Designing a minibinder for a nuclear transport factor 2 family protein

The target is a nuclear transport factor 2 family protein from the Terrabacteria group.

Target sequence: MGSRSEDVDAVTEVATEYFQAWFAGDGDRMRAVLHPALAKRTRAAPGTHSLALHEDPVETLVADTAGGEGTGFVPWQEVTVLDVVRDIATVKVHSEPFDEYLHLARFADGWLIVNALYLTAE

Starting binder: MSKIERLLLLYLKPILKSDVSEEEIEEALESIVRSFAGKDDDPEAYRAVIRYLFDLLENEFPDRFSNSFRVRIARRALESIEERIRRR

Computed backbone of the complex, before any changes:
Amino acid sequence: MGSRSEDVDAVTEVATEYFQAWFAGDGDRMRAVLHPALAKRTRAAPGTHSLALHEDPVETLVADTAGGEGTGFVPWQEVTVLDVVRDIATVKVHSEPFDEYLHLARFADGWLIVNALYLTAE
Amino acid sequence: MSKIERLLLLYLKPILKSDVSEEEIEEALESIVRSFAGKDDDPEAYRAVIRYLFDLLENEFPDRFSNSFRVRIARRALESIEERIRRR
Repeated sequence: MGSRSEDVDAVTEVATEYFQAWFAGDGDRMRAVLHPALAKRTRAAPGTHSLALHEDPVETLVADTAGGEGTGFVPWQEVTVLDVVRDIATVKVHSEPFDEYLHLARFADGWLIVNALYLTAE
Repeated sequence: MSKIERLLLLYLKPILKSDVSEEEIEEALESIVRSFAGKDDDPEAYRAVIRYLFDLLENEFPDRFSNSFRVRIARRALESIEERIRRR
């Protein structure tokens, strides 16, 4: 169990790797930072009256990553750790294509992303 | 693929792969076209975005989607939006 400062660093590293894997088109690196039961969502039709959510479970996200979905964007991100409470964390990431909120949890082998809510840039 | 096309693809995928209704697909596409064409209401900018969307539907969703019905609805909606813009 690390200190608060060590946990902030570890969570930052996971959130950074999450985006860097996507930018690199590296499905194996992407899978390594995700809990297998990941709930990643966005509004399916923002700007409308629709309540529909689009979901990206792990296998979809890994496949889209490996297919190069992110490789045409500038590969930078700005990670802000909003809070760490023992074994859970909330993180905000800003990038060229997305603004994204992440929830991470600490497991035996380290921190993994368990939830993501994102907004595609205009 | 250009950056604008990559961004449009990120918007289009959720519309086609989720429980968005047929009526909501046209509303969503119209919102996307307006958002990417800019604030000037320039018919040429609107037409350019619509062409990008047609090209994406043809090139990026022929074998990736099991539900060709939603792609057909999206194409029809774009035709409707394009016709309305032509009259402006």

Every structure and binding effect described here is predicted by computation, not measured.

Q: How does I25V+F36M alter the binder's interaction with the target?

A: The predicted interaction is diminished, so the starting design remains the parent, the best so far. In the binder's second helix, F36 rests against target E122, whereas M36 makes no lasting contact, and neither does I25 or V25. Binder L10 and Y11 also lose contacts with target T120, despite gains at target T42 and A44. Losing the ring may matter, but the two changes cannot be separated.

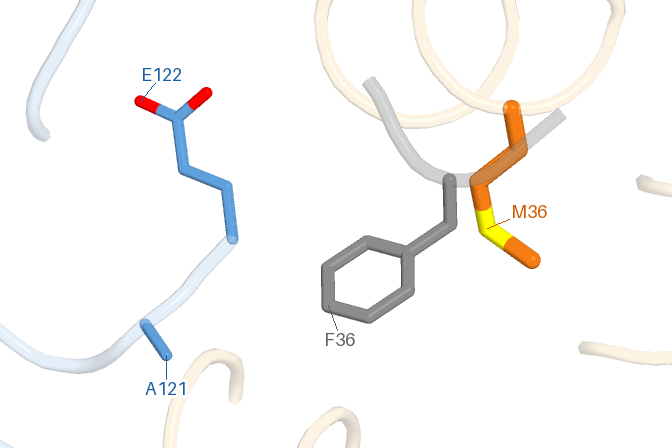
F36M near target A121 and E122, with the old side chain gray, the new one orange and target residues blue. Dashes in these pictures mark polar contacts in a single prediction; the text follows the consensus of the predictions, so the two can differ.

Q: True or false: relative to the parent, Y11H+R64K would favor binding.

A: True, as predicted, and this design becomes the parent. In the first helix, H11 keeps the tyrosine's packing on target T120 and its hydrogen bond to the A121 backbone, but gives up P46 and the bond to the T120 backbone. Binder position 64, in a loop, has no steady contact either way. The contacts do not explain the gain, and neither change can claim it alone.

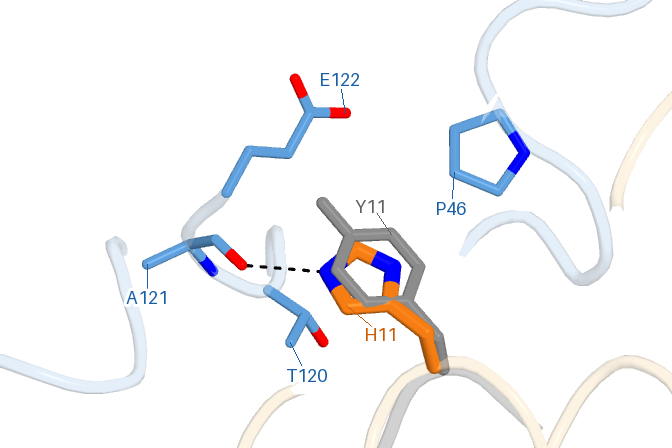
Y11H with target P46, T120, A121 and E122.

Q: What's the binding outcome of S35R+R75F?

A: A large predicted reduction. Binder S35, in the second helix, hydrogen-bonds to target E122, while R35 only leans against it. Position 75, in the binder's fourth helix, stays off the interface, though trading a charge for a greasy ring there could disturb the fold.

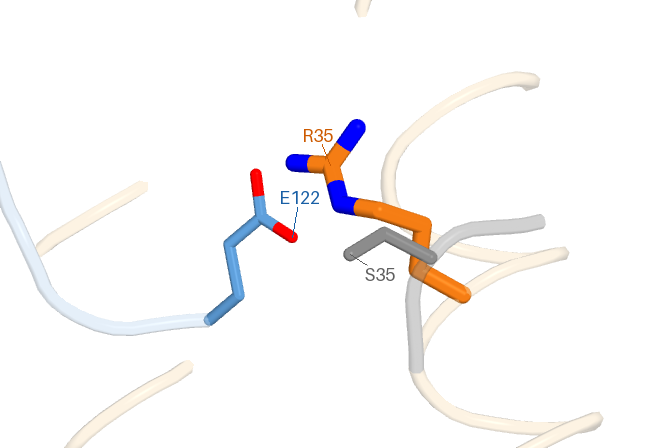
S35R beside target E122.

Q: How does R6K+P14A alter the interaction?

A: The predicted interaction is essentially unaltered, and the parent stays. Both changes sit in the first helix. R6 lies against target G72 and F73; K6 keeps F73 and hydrogen-bonds to the T71 backbone. P14 touches target T42, A44 and H54, but the smaller A14 reaches only H54. Binder K13 loses its salt bridge to target D64, while binder K17, S18 and V20 gain contacts at H54 and A52, so gains and losses may cancel.

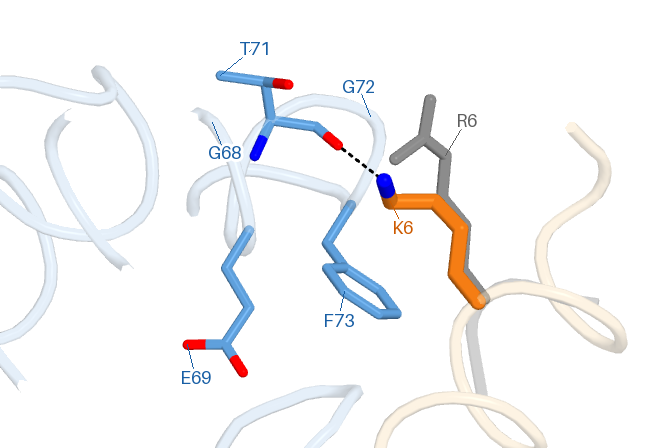
R6K with target G68, E69, T71, G72 and F73.

Q: True or false: R6Y+I15Q would favor binding.

A: False; it is predicted to disfavor binding strongly, and no reliable complex emerges. In the parent, binder R6 covers target G72 and F73, and I15 just grazes target A44. A rigid ring at 6 or a polar group at 15 could be responsible.

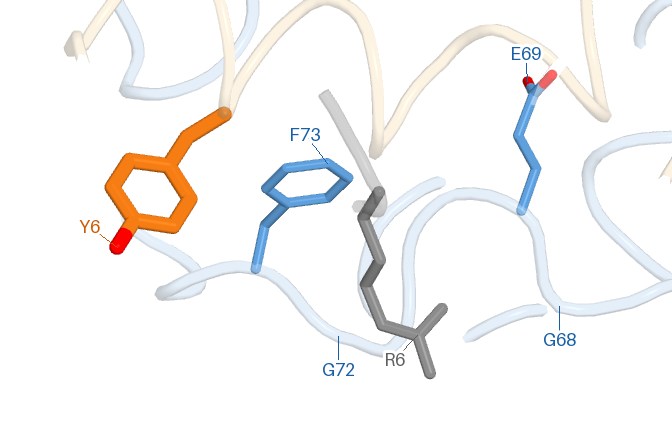
R6Y, overlaid on the parent's pose, near target G68, E69, G72 and F73.

Q: What's the binding outcome of R6K alone?

A: A large predicted reduction. Lysine again trades target G72 for backbone hydrogen bonds, here to G68 and T71, while keeping F73. Binder L10 loses target T120, and binder F36 loses E122. Arginine's broad, flat tip may seat the helix better, and the earlier neutral result suggests that P14A compensates for its loss.

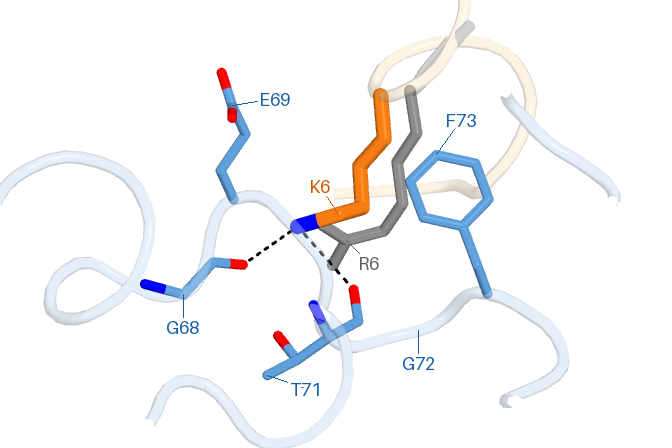
R6K alongside target G68, E69, T71, G72 and F73.

Q: How does V20D alter the interaction?

A: The predicted interaction is diminished. V20, in the loop after the binder's first helix, brushes target A44, S50 and A52. D20 hydrogen-bonds to S50, but binder E24 loses its own hold on that serine. The new acid appears to displace an existing partner.

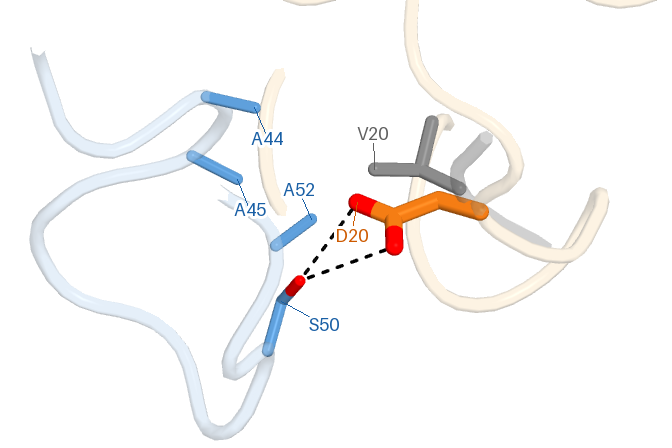
V20D with target A44, A45, S50 and A52.

Q: True or false: L7A would favor binding.

A: False; predicted binding is far poorer, with no dependable placement of the binder. L7, in the first helix, nestles against target F73 and P97. Alanine is probably too short to cover this nonpolar patch.

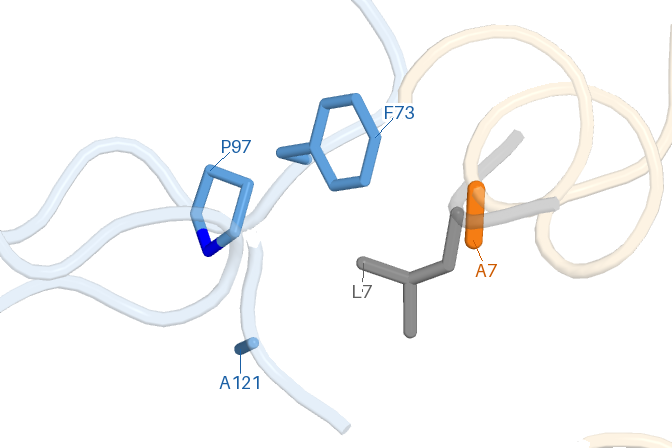
L7A with target F73, P97 and A121.

Q: What's the binding outcome of L10V+S35E?

A: A large predicted reduction. Binder L10, in the first helix, reaches target W22, E69, F73, F98 and T120; the shorter valine loses W22 and E69. E35 replaces serine's hydrogen bond to target E122 with a glancing contact between like charges, and binder F36 slips off E122. Poorer filling and repulsion are both plausible causes.

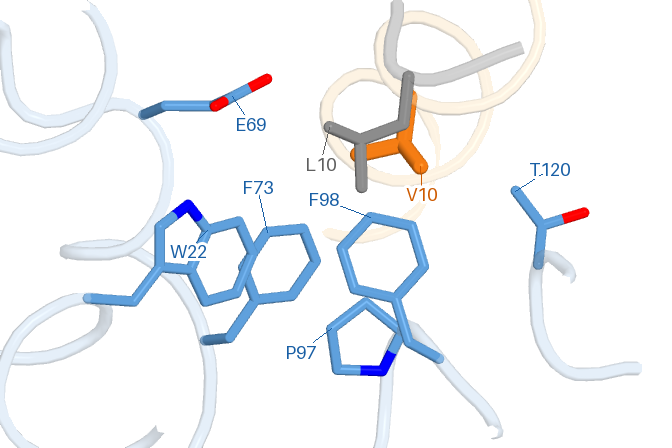
L10V among target W22, E69, F73, P97, F98 and T120.

Q: How does S35R alone alter the interaction?

A: The predicted interaction is about the same, so the change is not kept. In place of serine's hydrogen bond, R35 forms a salt bridge with target E122 and a hydrogen bond to the P46 backbone. Exposed polar contacts compete with water, which may be why they add little. This result points to R75F as the likely liability in the earlier pair.

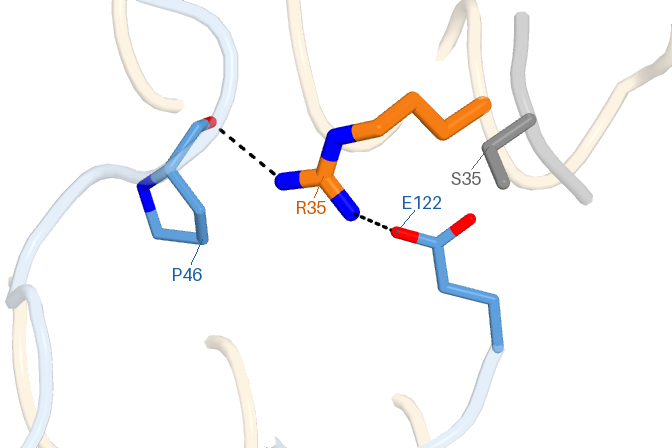
S35R with target P46 and E122.

Q: True or false: K3R+E24Q would favor binding.

A: False; it is expected to disfavor binding heavily, and the binder finds no convincing position. In the parent, K3 in the first helix forms a salt bridge with target E96, and E24 in the second hydrogen-bonds to target S50. Both changes look conservative, yet at least one is poorly tolerated.

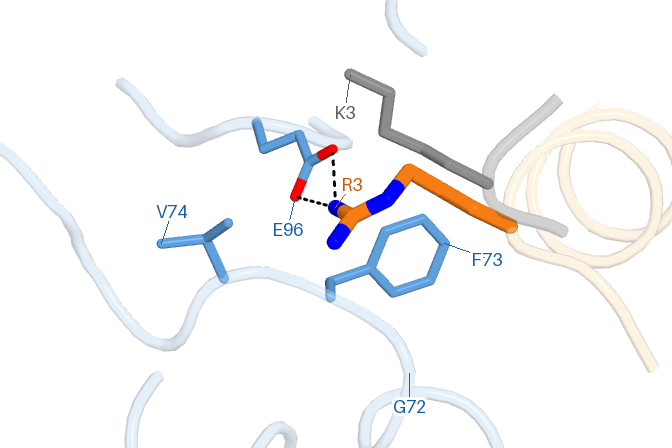
K3R near target G72, F73, V74 and E96.

Q: What's the binding outcome of K17E+F36E?

A: A large predicted reduction, with no trustworthy bound structure. In the parent, K17 at the end of the first helix touches target H54, and F36 touches target E122. Both changes make the binder more negative against a site rich in acids, so repulsion is a reasonable guess.

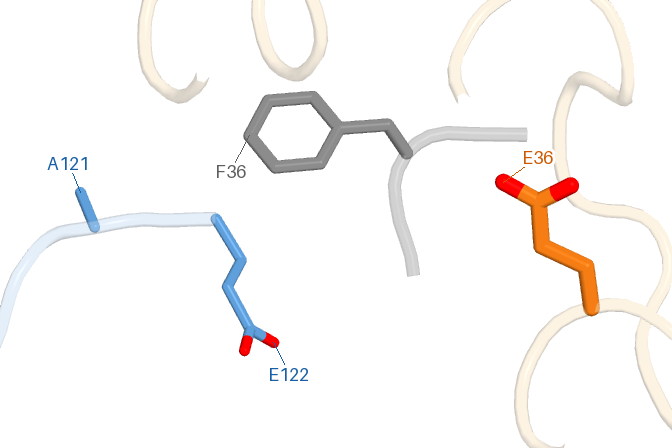
F36E, overlaid on the parent's pose, near target A121 and E122.

Q: How does F36D alter the interaction?

A: The predicted interaction is greatly diminished, again without a reliable complex. This change alone removes the ring that lies on target E122 and puts an acid in its place. With the methionine and glutamate designs, it suggests that the ring supports this contact, the binder's own fold, or both.

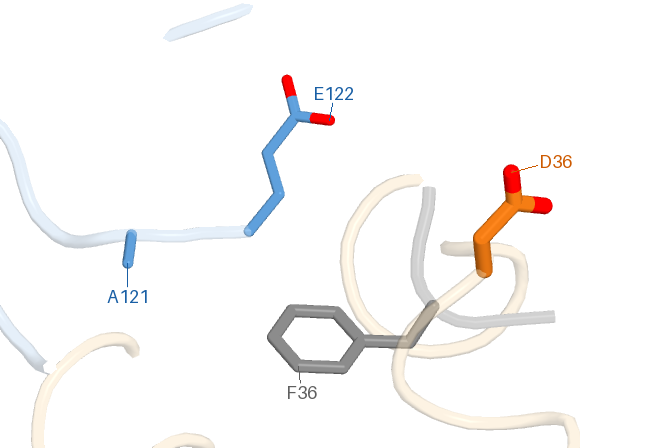
F36D near target A121 and E122.

Q: True or false: S35R+G38A would favor binding.

A: False; it sharply disfavors binding in the prediction. R35 again forms a salt bridge with target E122, and binder K39 bonds to that residue's backbone, but binder F36 loses its contact there. Neither G38 nor A38 steadily touches the target. Since S35R alone is neutral, G38A is the likely cause, perhaps because this binder loop needs glycine's flexibility.

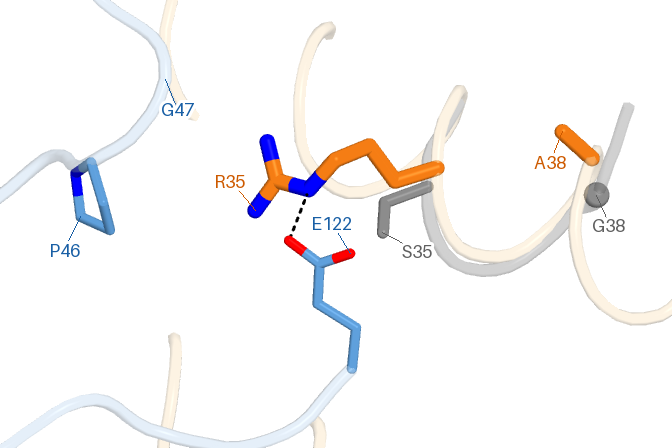
S35R and G38A near target P46, G47 and E122.

Q: What's the binding outcome of E24A?

A: A large predicted reduction. Binder E24 lies against target S50 and hydrogen-bonds to it, whereas alanine only skims T48. Some contacts form elsewhere, but binder L7 loses target F73, L10 loses T120, and S35 loses its bond to E122. The glutamate seems to help position the whole binder, which also casts suspicion on E24Q.

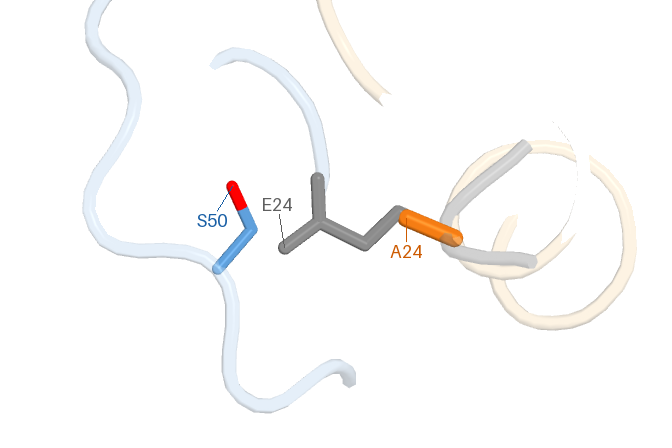
E24A beside target S50.

Q: How does P14Y alter the interaction?

A: The predicted interaction is enhanced, and this design becomes the parent. Y14 keeps proline's contacts with target T42, A44 and H54, extends to Y118 and T120, and hydrogen-bonds to T120. Binder K13 and S18 gain H54 and L7 gains A121, although L10 loses W22. The ring probably fills spare room over the target's strands. Removing a proline may also steady the helix, which would fit the apparent compensation by P14A.

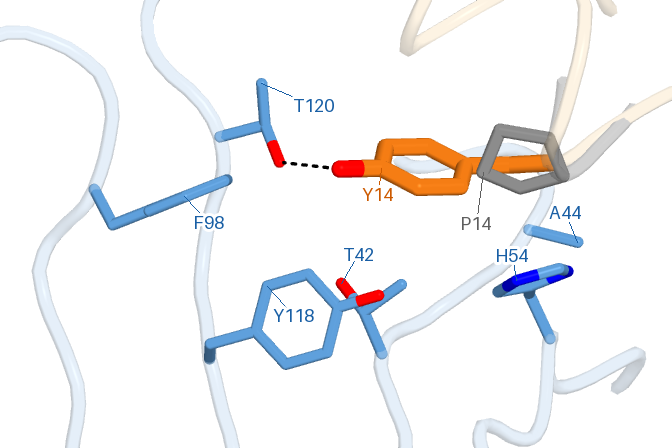
P14Y among target T42, A44, H54, F98, Y118 and T120.

The best design overall carries Y11H+P14Y+R64K. Its predicted binding is far better than that of the starting design, and its interface is modelled with confidence.

Final binder: MSKIERLLLLHLKYILKSDVSEEEIEEALESIVRSFAGKDDDPEAYRAVIRYLFDLLENEFPDKFSNSFRVRIARRALESIEERIRRR

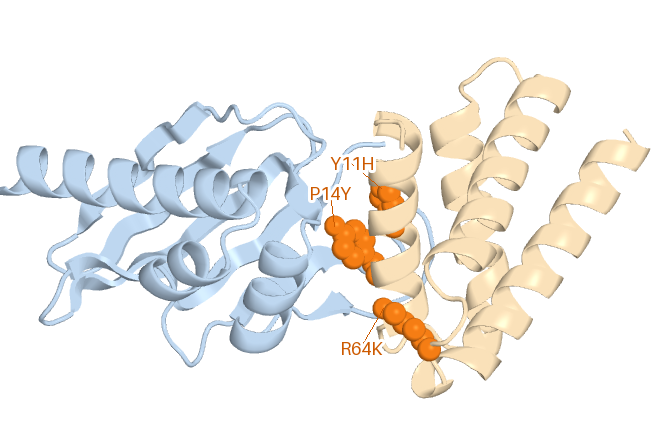
The final complex, with the target pale blue, the binder pale orange and side chains that differ from the start as orange spheres.

For this target, the predictions favor a first helix with full-sized nonpolar side chains: L7 on target F73 and P97, L10 on F73, F98 and T120, and a tyrosine at 14 that spans the strands and bonds to T120. Around these, they favor arginine at 6 against target G72 and F73, and retain H11 on T120 and A121. Binder K3 and K13 supply positive charge opposite target E96, D64 and E69.

In the second helix, the predictions favor glutamate at 24 for target S50, and phenylalanine at 36 with serine or arginine at 35 for target E122. They argue against shrinking the leucines, adding acids near target E122 or at binder position 20, and casually replacing binder G38 or R75, which seem to matter without touching the target.